# Editing a minibinder against BolA

The target is a BolA protein, or possibly one domain of it, with this sequence: MTTATSKGDREARLRAILEAELAPASLEIIDDSHLHAGHAGAASGGSHYTVKIVSSRFEGLKLVMRHRLVYDAVHDMINKAEIHALAINATAPSELS

Its site combines a helical face, where hydrophobic side chains lie among charged ones, with a neighboring loop and strand.

The starting design is a 63-residue minibinder with three helices: MSAEERVRELKREVKRLYAFLEERGIPSDGLKELIENGDEETYEVLLEILRRFIRAYRRHNGQ

Predicted complex (target, then binder):
Amino acid sequence: MTTATSKGDREARLRAILEAELAPASLEIIDDSHLHAGHAGAASGGSHYTVKIVSSRFEGLKLVMRHRLVYDAVHDMINKAEIHALAINATAPSELS
Amino acid sequence: MSAEERVRELKREVKRLYAFLEERGIPSDGLKELIENGDEETYEVLLEILRRFIRAYRRHNGQ
């Protein structure tokens, strides 16, 4: 088991957790930390991510429940301040056109 | 209280917690759409999410 100690390791762990917990058909993780650097809340050194995720786990779920699934999966990373902010775009496969 | 009154009160609390995070540069842009037109369950879940971020913020910023 590898303990993440760097920015790249945090992103890799975020990807691994989301892949394991939500089995996404598509997963894109964007590190937005450069867009938030210098804001008052950036003092903790955590990262800001946008997660674009397509998963069958979202089928039939209203949007807030999809957000909850993602937040629950990465709960530990949020509690450890490895994720400072998380923007989620959660789509069910049936919604792709 | 009526369901409508409860939803209005929950929305008010959600907006308060969101503003706290926003003032501290912790925007959750994906949540804005949910805040404006949510139902009771939406706001209860949002409160849970926002409280997690507030708790983490306070733990790591000298709370």

At the outset, the binder's second and third helices cover target Val64 and Tyr71, flanked by salt bridges to target Lys62 and Asp72. The loop after the binder's first helix reaches target His84. All structures and outcomes here are computed predictions, not experimental measurements. Each trial edits the current lead, meaning the best design so far, and is compared with it.

1. What happens with E23K/R24N/I49K, which changes the binder's first and third helices? The variant underperforms the starting design by a wide margin in silico and is dropped. Binder Ile49 originally rests against target Tyr71, while binder Arg24 only grazes target Gly41 and binder Glu23 has no stable partner. The variant cannot be placed reliably on the target, so its contacts are unknown. Putting a charged lysine into a hydrophobic contact is a plausible cause, though the edits are not separated.

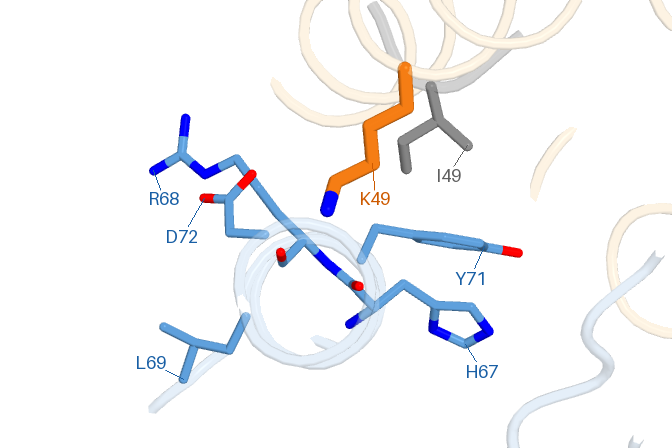
I49K is overlaid on the earlier design's pose near target His67, Arg68, Tyr71 and Asp72, with the old side chain gray, the new one orange and target residues blue. Here and below, any dashes link polar atoms that lie close in one sampled model; a bond that most other predictions lack is treated as absent in the text.

2. How does D39P/I49T fare, with edits in the binder's second loop and third helix? It falls far short of the starting design in silico and is discarded. Proline cannot form the salt bridge from binder Asp39 to target Lys62, and threonine offers target Tyr71 less hydrocarbon surface than isoleucine does. Again, no dependable arrangement of the complex emerges. Both trials replace binder Ile49, which suggests that it matters without isolating its effect.

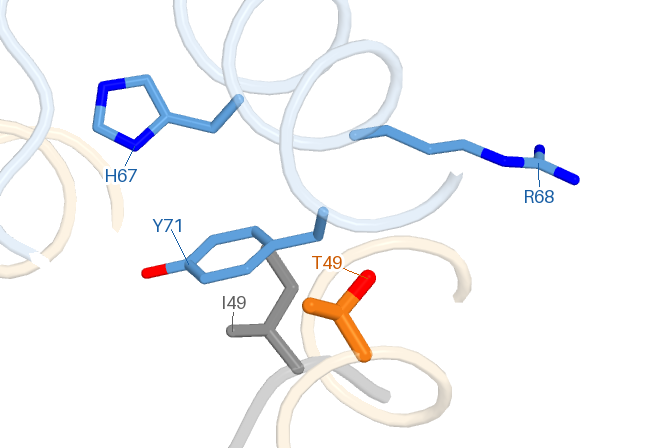
I49T is shown with target His67, Arg68 and Tyr71.

3. What comes of E22R/H60F, in the first helix and near the end of the third? The variant performs about as well as the starting design in silico and is not adopted. Binder position 22 has no lasting contact with either side chain. Binder His60 lies against target Lys80 and Ala81, whereas phenylalanine keeps only Ala81, so this edge of the interface appears tolerant.

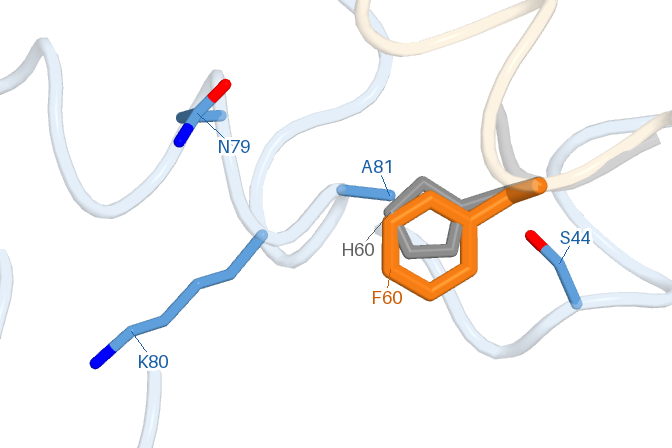
H60F appears beside target Asn79, Lys80 and Ala81.

4. What does I26S do in the binder's first loop? It outperforms the starting design in silico and becomes the current lead. Like the isoleucine, binder Ser26 sits against target His84, but it also hydrogen-bonds to that residue's backbone. Nearby, binder Ser28 gains contact with target Ala87. Removing a bulky hydrophobic side chain may let the loop settle along the target's strand, where the backbone offers polar partners.

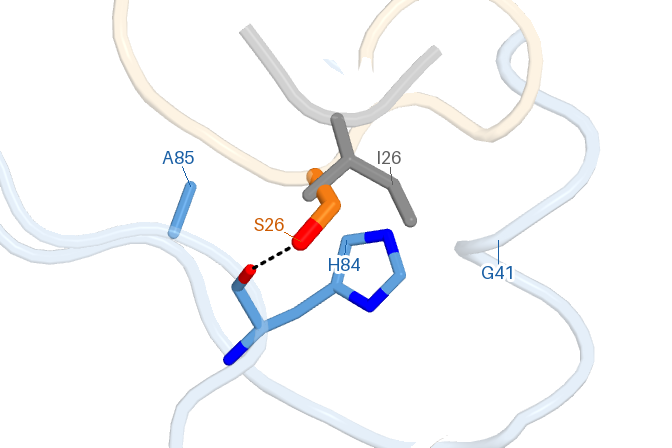
I26S is shown with target Gly41, His84 and Ala85.

5. Does F20W, a larger aromatic ring in the first helix, change the picture? In silico the variant is about level with the current lead, which stays. Neither phenylalanine nor tryptophan at binder position 20 makes a sustained contact with the target, so the extra ring surface goes unused at the interface.

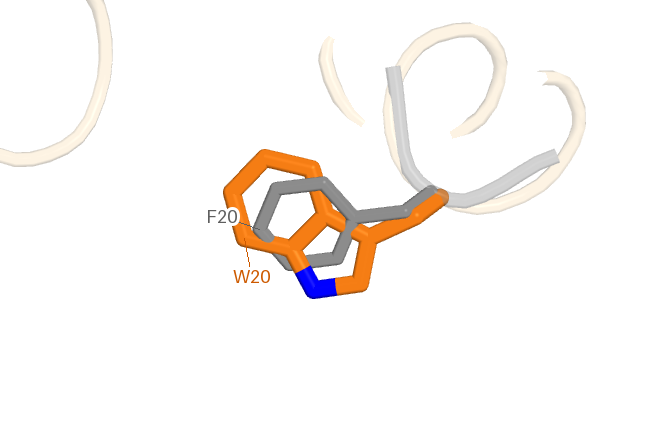
F20W is shown with no target residue close enough to draw.

6. What is the effect of A56I/R59T, late in the third helix? The pair underperforms in silico and is set aside. Binder Ile56 keeps alanine's contact with target Asn79 and adds target Ile78, but binder Thr59 loses arginine's hydrogen bond to the Asn79 backbone. Farther away, binder Gly25 loses its backbone hydrogen bond to target His48, and binder Ser26 parts from target His84. Added bulk may shift the binder enough to disturb its loop, although either edit could contribute.

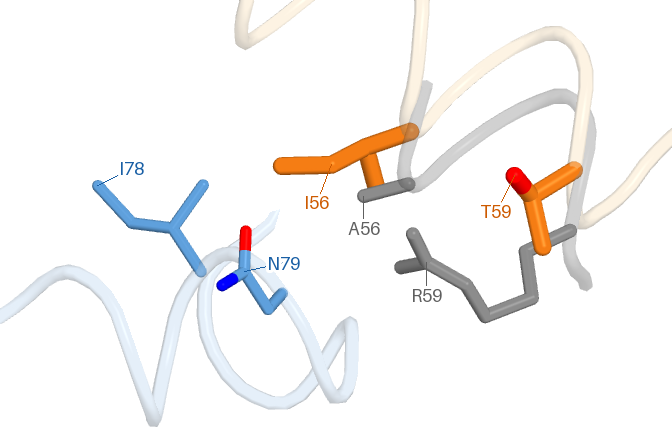
A56I/R59T appears with target Ile78 and Asn79.

7. Where does E23L/D39E/R52P, spread over the first helix, second loop and third helix, leave the design? It underperforms the current lead in silico and is not kept. Binder Arg52 forms a salt bridge with target Asp72, hydrogen-bonds to the backbone of target Tyr71 and lies along target His75 and Ile78. Proline, which also tends to disrupt helices, merely brushes Ile78. Binder Glu39 loses aspartate's salt bridge to target Lys62, and binder Leu23 gives up a faint contact with target Ala40. The lost polar interactions are a likely cost, but no single edit can be blamed.

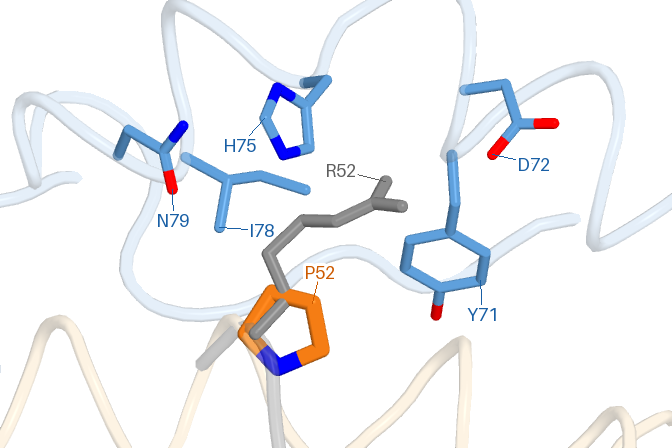
R52P is shown among target Tyr71, Asp72, His75 and Ile78.

8. How does the design respond to K15E/P27A, in the first helix and the loop after it? This variant outperforms the current lead in silico, and both edits carry forward. Binder position 15 stays clear of the target. Binder Pro27 lightly touches target His84 and Ala85, alanine skims only Ala85, and binder Ser26 loses its close fit against His84. These contacts do not explain the gain; loop flexibility or overall charge may play a part.

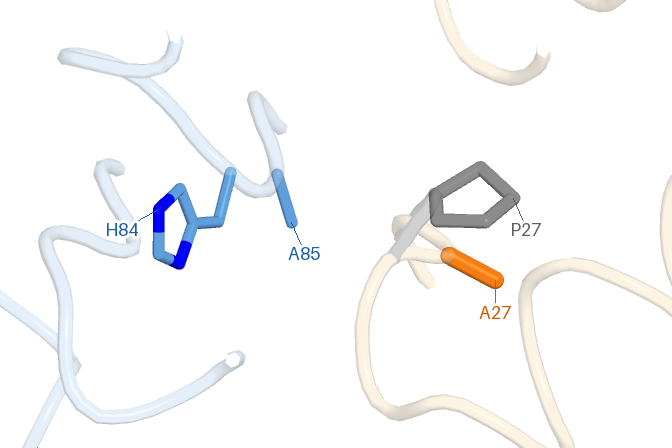
P27A appears next to target His84 and Ala85.

9. What follows from S28L in the same loop? The edit underperforms in silico, so serine stays. Binder Ser28 hydrogen-bonds to the backbone of target Leu86 and Ala87 and fits closely against Ala87. Leucine has no hydroxyl and makes only glancing contact with target Tyr71 and Leu86. It is probably too large for a position so near the strand, and a new contact between binder Leu31 and target His67 does not compensate.

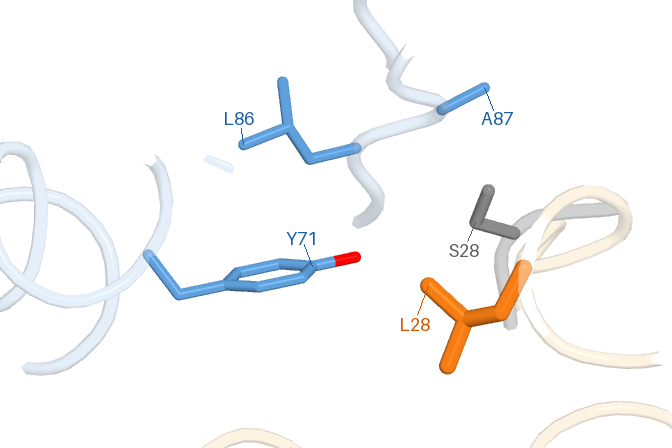
S28L is shown with target Tyr71, Leu86 and Ala87.

10. What if E22I exchanges a charge for a hydrophobic side chain in the first helix? Performance in silico is essentially unchanged, and the edit is left behind. Binder position 22 engages the target neither before nor after, as with arginine in trial 3.

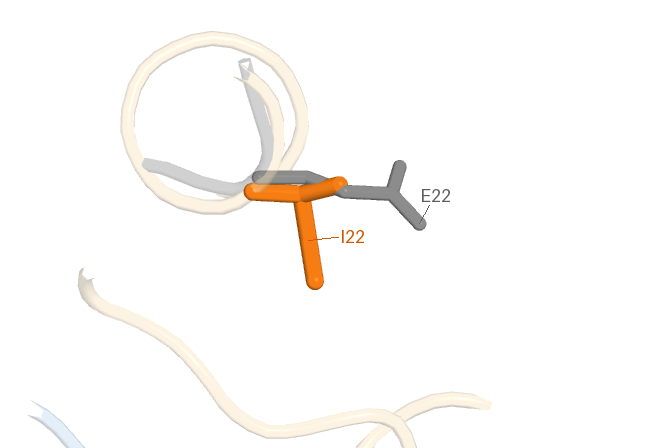
E22I is shown without target residues, as none is near enough to draw.

11. How does S26G, which removes a side chain from the first loop, compare? It roughly matches the current lead in silico and is not taken up. By now binder Ser26 only grazes target His84 and Ala85, and glycine does the same. The hydroxyl is thus dispensable in this background, which suggests that the gain in trial 4 owes something to removing isoleucine.

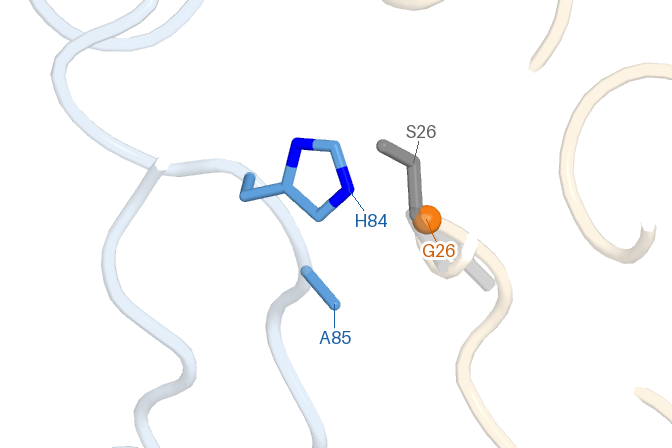
S26G appears beside target His84 and Ala85.

12. What does F53Y do by adding a hydroxyl in the third helix? It underperforms the current lead in silico, and phenylalanine is retained. Binder Phe53 nestles among target Tyr71, Ile78 and His84. Tyrosine keeps those neighbors, adds target Ala85 and hydrogen-bonds to the backbone of target Leu86, so the contacts alone do not account for the loss. Burying a hydroxyl may cost more, in lost water interactions or crowding, than the new bond returns.

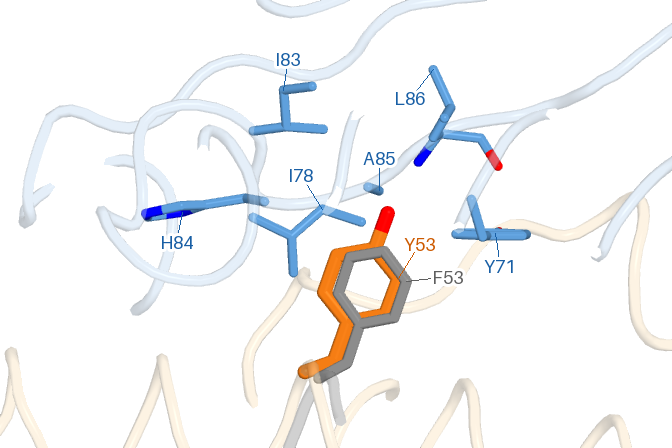
F53Y is shown among target Tyr71, Ile78, His84, Ala85 and Leu86.

13. What results from G30S, early in the second helix? The variant outperforms the current lead in silico and replaces it. Binder Gly30 hardly reaches target His67 and Ala87. Serine fits against target Ala87 and Ile88 and hydrogen-bonds to His67 and the Ile88 backbone. A small polar side chain seems well suited to this gap between the target's helix and strand, and here the gain belongs to a single edit.

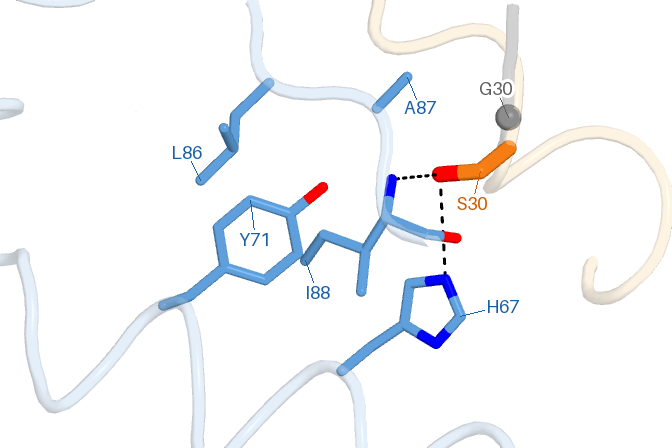
G30S appears with target His67, Ala87 and Ile88.

14. How much does R59Q matter, near the end of the third helix? The variant is on a par with the current lead in silico, so arginine remains. Binder Arg59 hydrogen-bonds to the backbone of target Asn79, while glutamine only brushes that residue. This peripheral bond apparently contributes little.

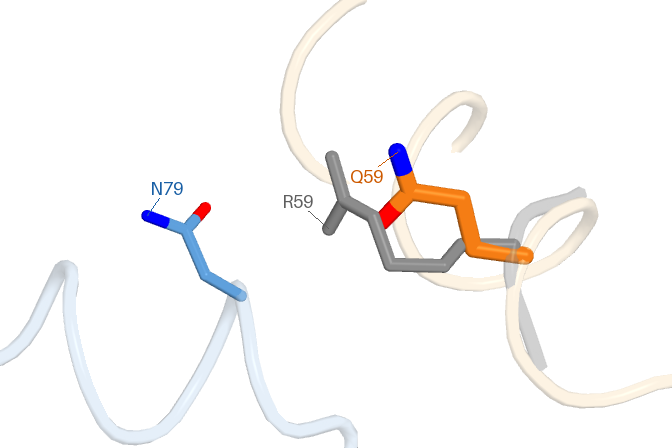
R59Q is shown beside target Asn79.

15. What happens when S26D/S28A/E48R alters the first loop and third helix together? The combination outperforms in silico and becomes the current lead. Binder Asp26 replaces serine's faint contacts with a hydrogen bond to target His48 and a closer fit against target His84. Binder Ala28 gives up serine's hydrogen bond to the backbone of target Leu86 and rests on target Ala87. Binder Arg48 has no stable partner, whereas glutamate had formed a salt bridge with target Arg68. Elsewhere, binder Arg52 gains contact with target Asn79, and binder Phe53 with target Ile83. Aspartate is a good acceptor for a histidine's hydrogen bond, but the credit cannot be divided among the edits.

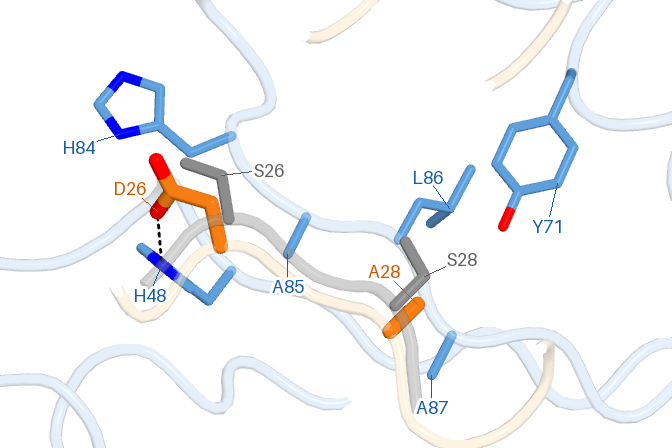
S26D/S28A appears with target His48, His84, Leu86 and Ala87.

16. How does S30I/L31F/F53Y fare, with larger side chains in the second and third helices? It underperforms heavily in silico and is dropped. Binder Ile30 loses serine's hold on target Ala87 and Ile88, and binder Phe31 loses leucine's contact with target Tyr71. Binder Tyr53 keeps most of phenylalanine's neighbors but not target Ile83. Binder Asp26, Ala28 and Arg52 also lose their respective links to target His48, Ala87 and Asp72. Such widespread losses suggest overcrowding, though only F53Y has been shown to be unfavorable alone.

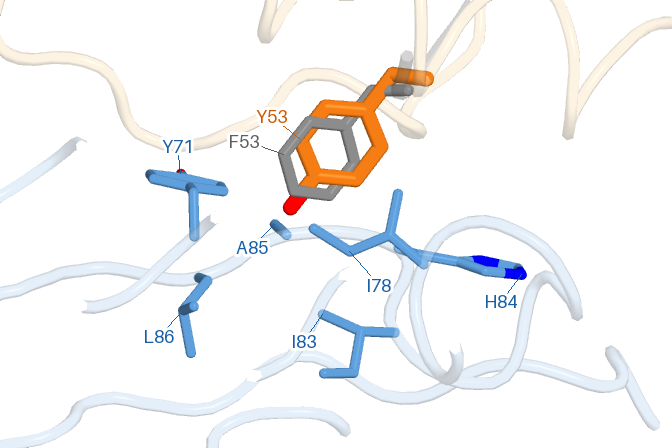
F53Y is shown with target Tyr71, Ile78, Ile83 and His84.

17. What comes of A28G/R52K/R59Q, which shortens side chains in the first loop and third helix? In silico it underperforms by a large margin, and the current lead stands. Binder Gly28 only skims the strand where alanine rested on target Ala87. Binder Lys52 still lies along target His75 and Ile78 but lacks arginine's salt bridge to target Asp72 and hydrogen bond to target Asn79. Binder Gln59 loses its position's bond to Asn79 too. New hydrogen bonds from binder Ser30 to target His67 and binder His60 to the backbone of target Lys80 do not offset this. Since R59Q alone is neutral in trial 14, the other edits are the likelier causes.

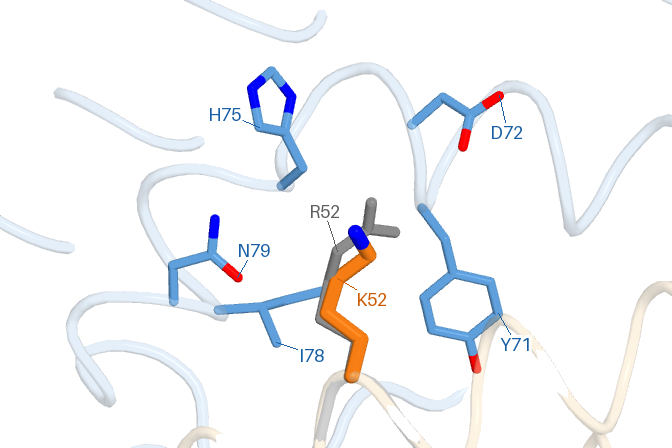
R52K appears among target Asp72, His75, Ile78 and Asn79.

18. What is the effect of D39E/L46F/A56I, in the second loop and third helix? The variant greatly underperforms the current lead in silico and is not kept. Binder Glu39 preserves the salt bridge to target Lys62, binder Phe46 still meets target Val64, and binder Ile56 reaches target Ile78 and Ala81 as well as Asn79. The losses lie elsewhere: binder Leu31 leaves target Tyr71, binder Leu34 leaves target Val64, and binder Glu41 loses its salt bridge to Lys62. The larger side chains may push the helices out of register. A56I also accompanies distant losses in trial 6, but is never tested alone.

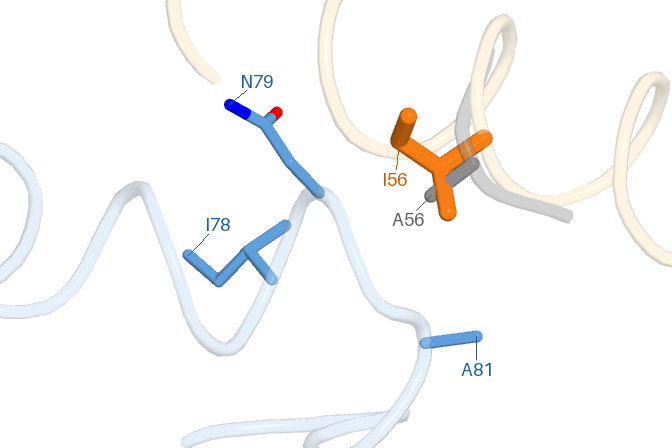
A56I is shown with target Ile78, Asn79 and Ala81.

The best design overall comes from trial 15. It carries K15E/I26D/P27A/S28A/G30S/E48R and far outperforms the starting design in silico.

Its sequence is: MSAEERVRELKREVERLYAFLEERGDAADSLKELIENGDEETYEVLLRILRRFIRAYRRHNGQ

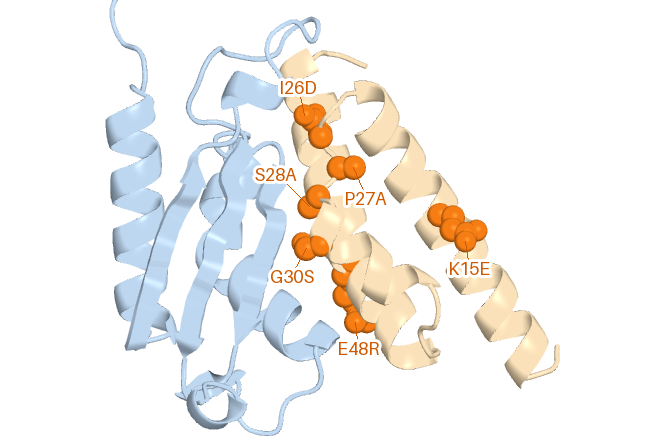
The whole final complex is shown with the target pale blue, the binder pale orange and side chains that differ from the start as orange spheres.

Against this target, the predictions favor a closely fitted hydrophobic center: binder Leu31, Ile49 and Phe53 around target Tyr71, with binder Leu34, Thr42, Val45 and Leu46 around target Val64. Complementary charges flank it, with binder Asp39 and Glu41 facing target Lys62 and binder Arg52 reaching target Asp72. Along target His84 to Ile88, they favor compact binder residues: aspartate, serine or glycine at 26, alanine or serine at 28, and a serine at 30 that can hydrogen-bond to the target's backbone. Binder positions 20, 22, 59 and 60 appear more forgiving.

The predictions disfavor isoleucine at binder position 26, leucine at 28 and tyrosine at 53. Less certainly, because the edits come in groups, they also argue against polar residues at binder position 49, replacing Arg52 even with lysine, and added bulk at 30, 31, 46 or 56.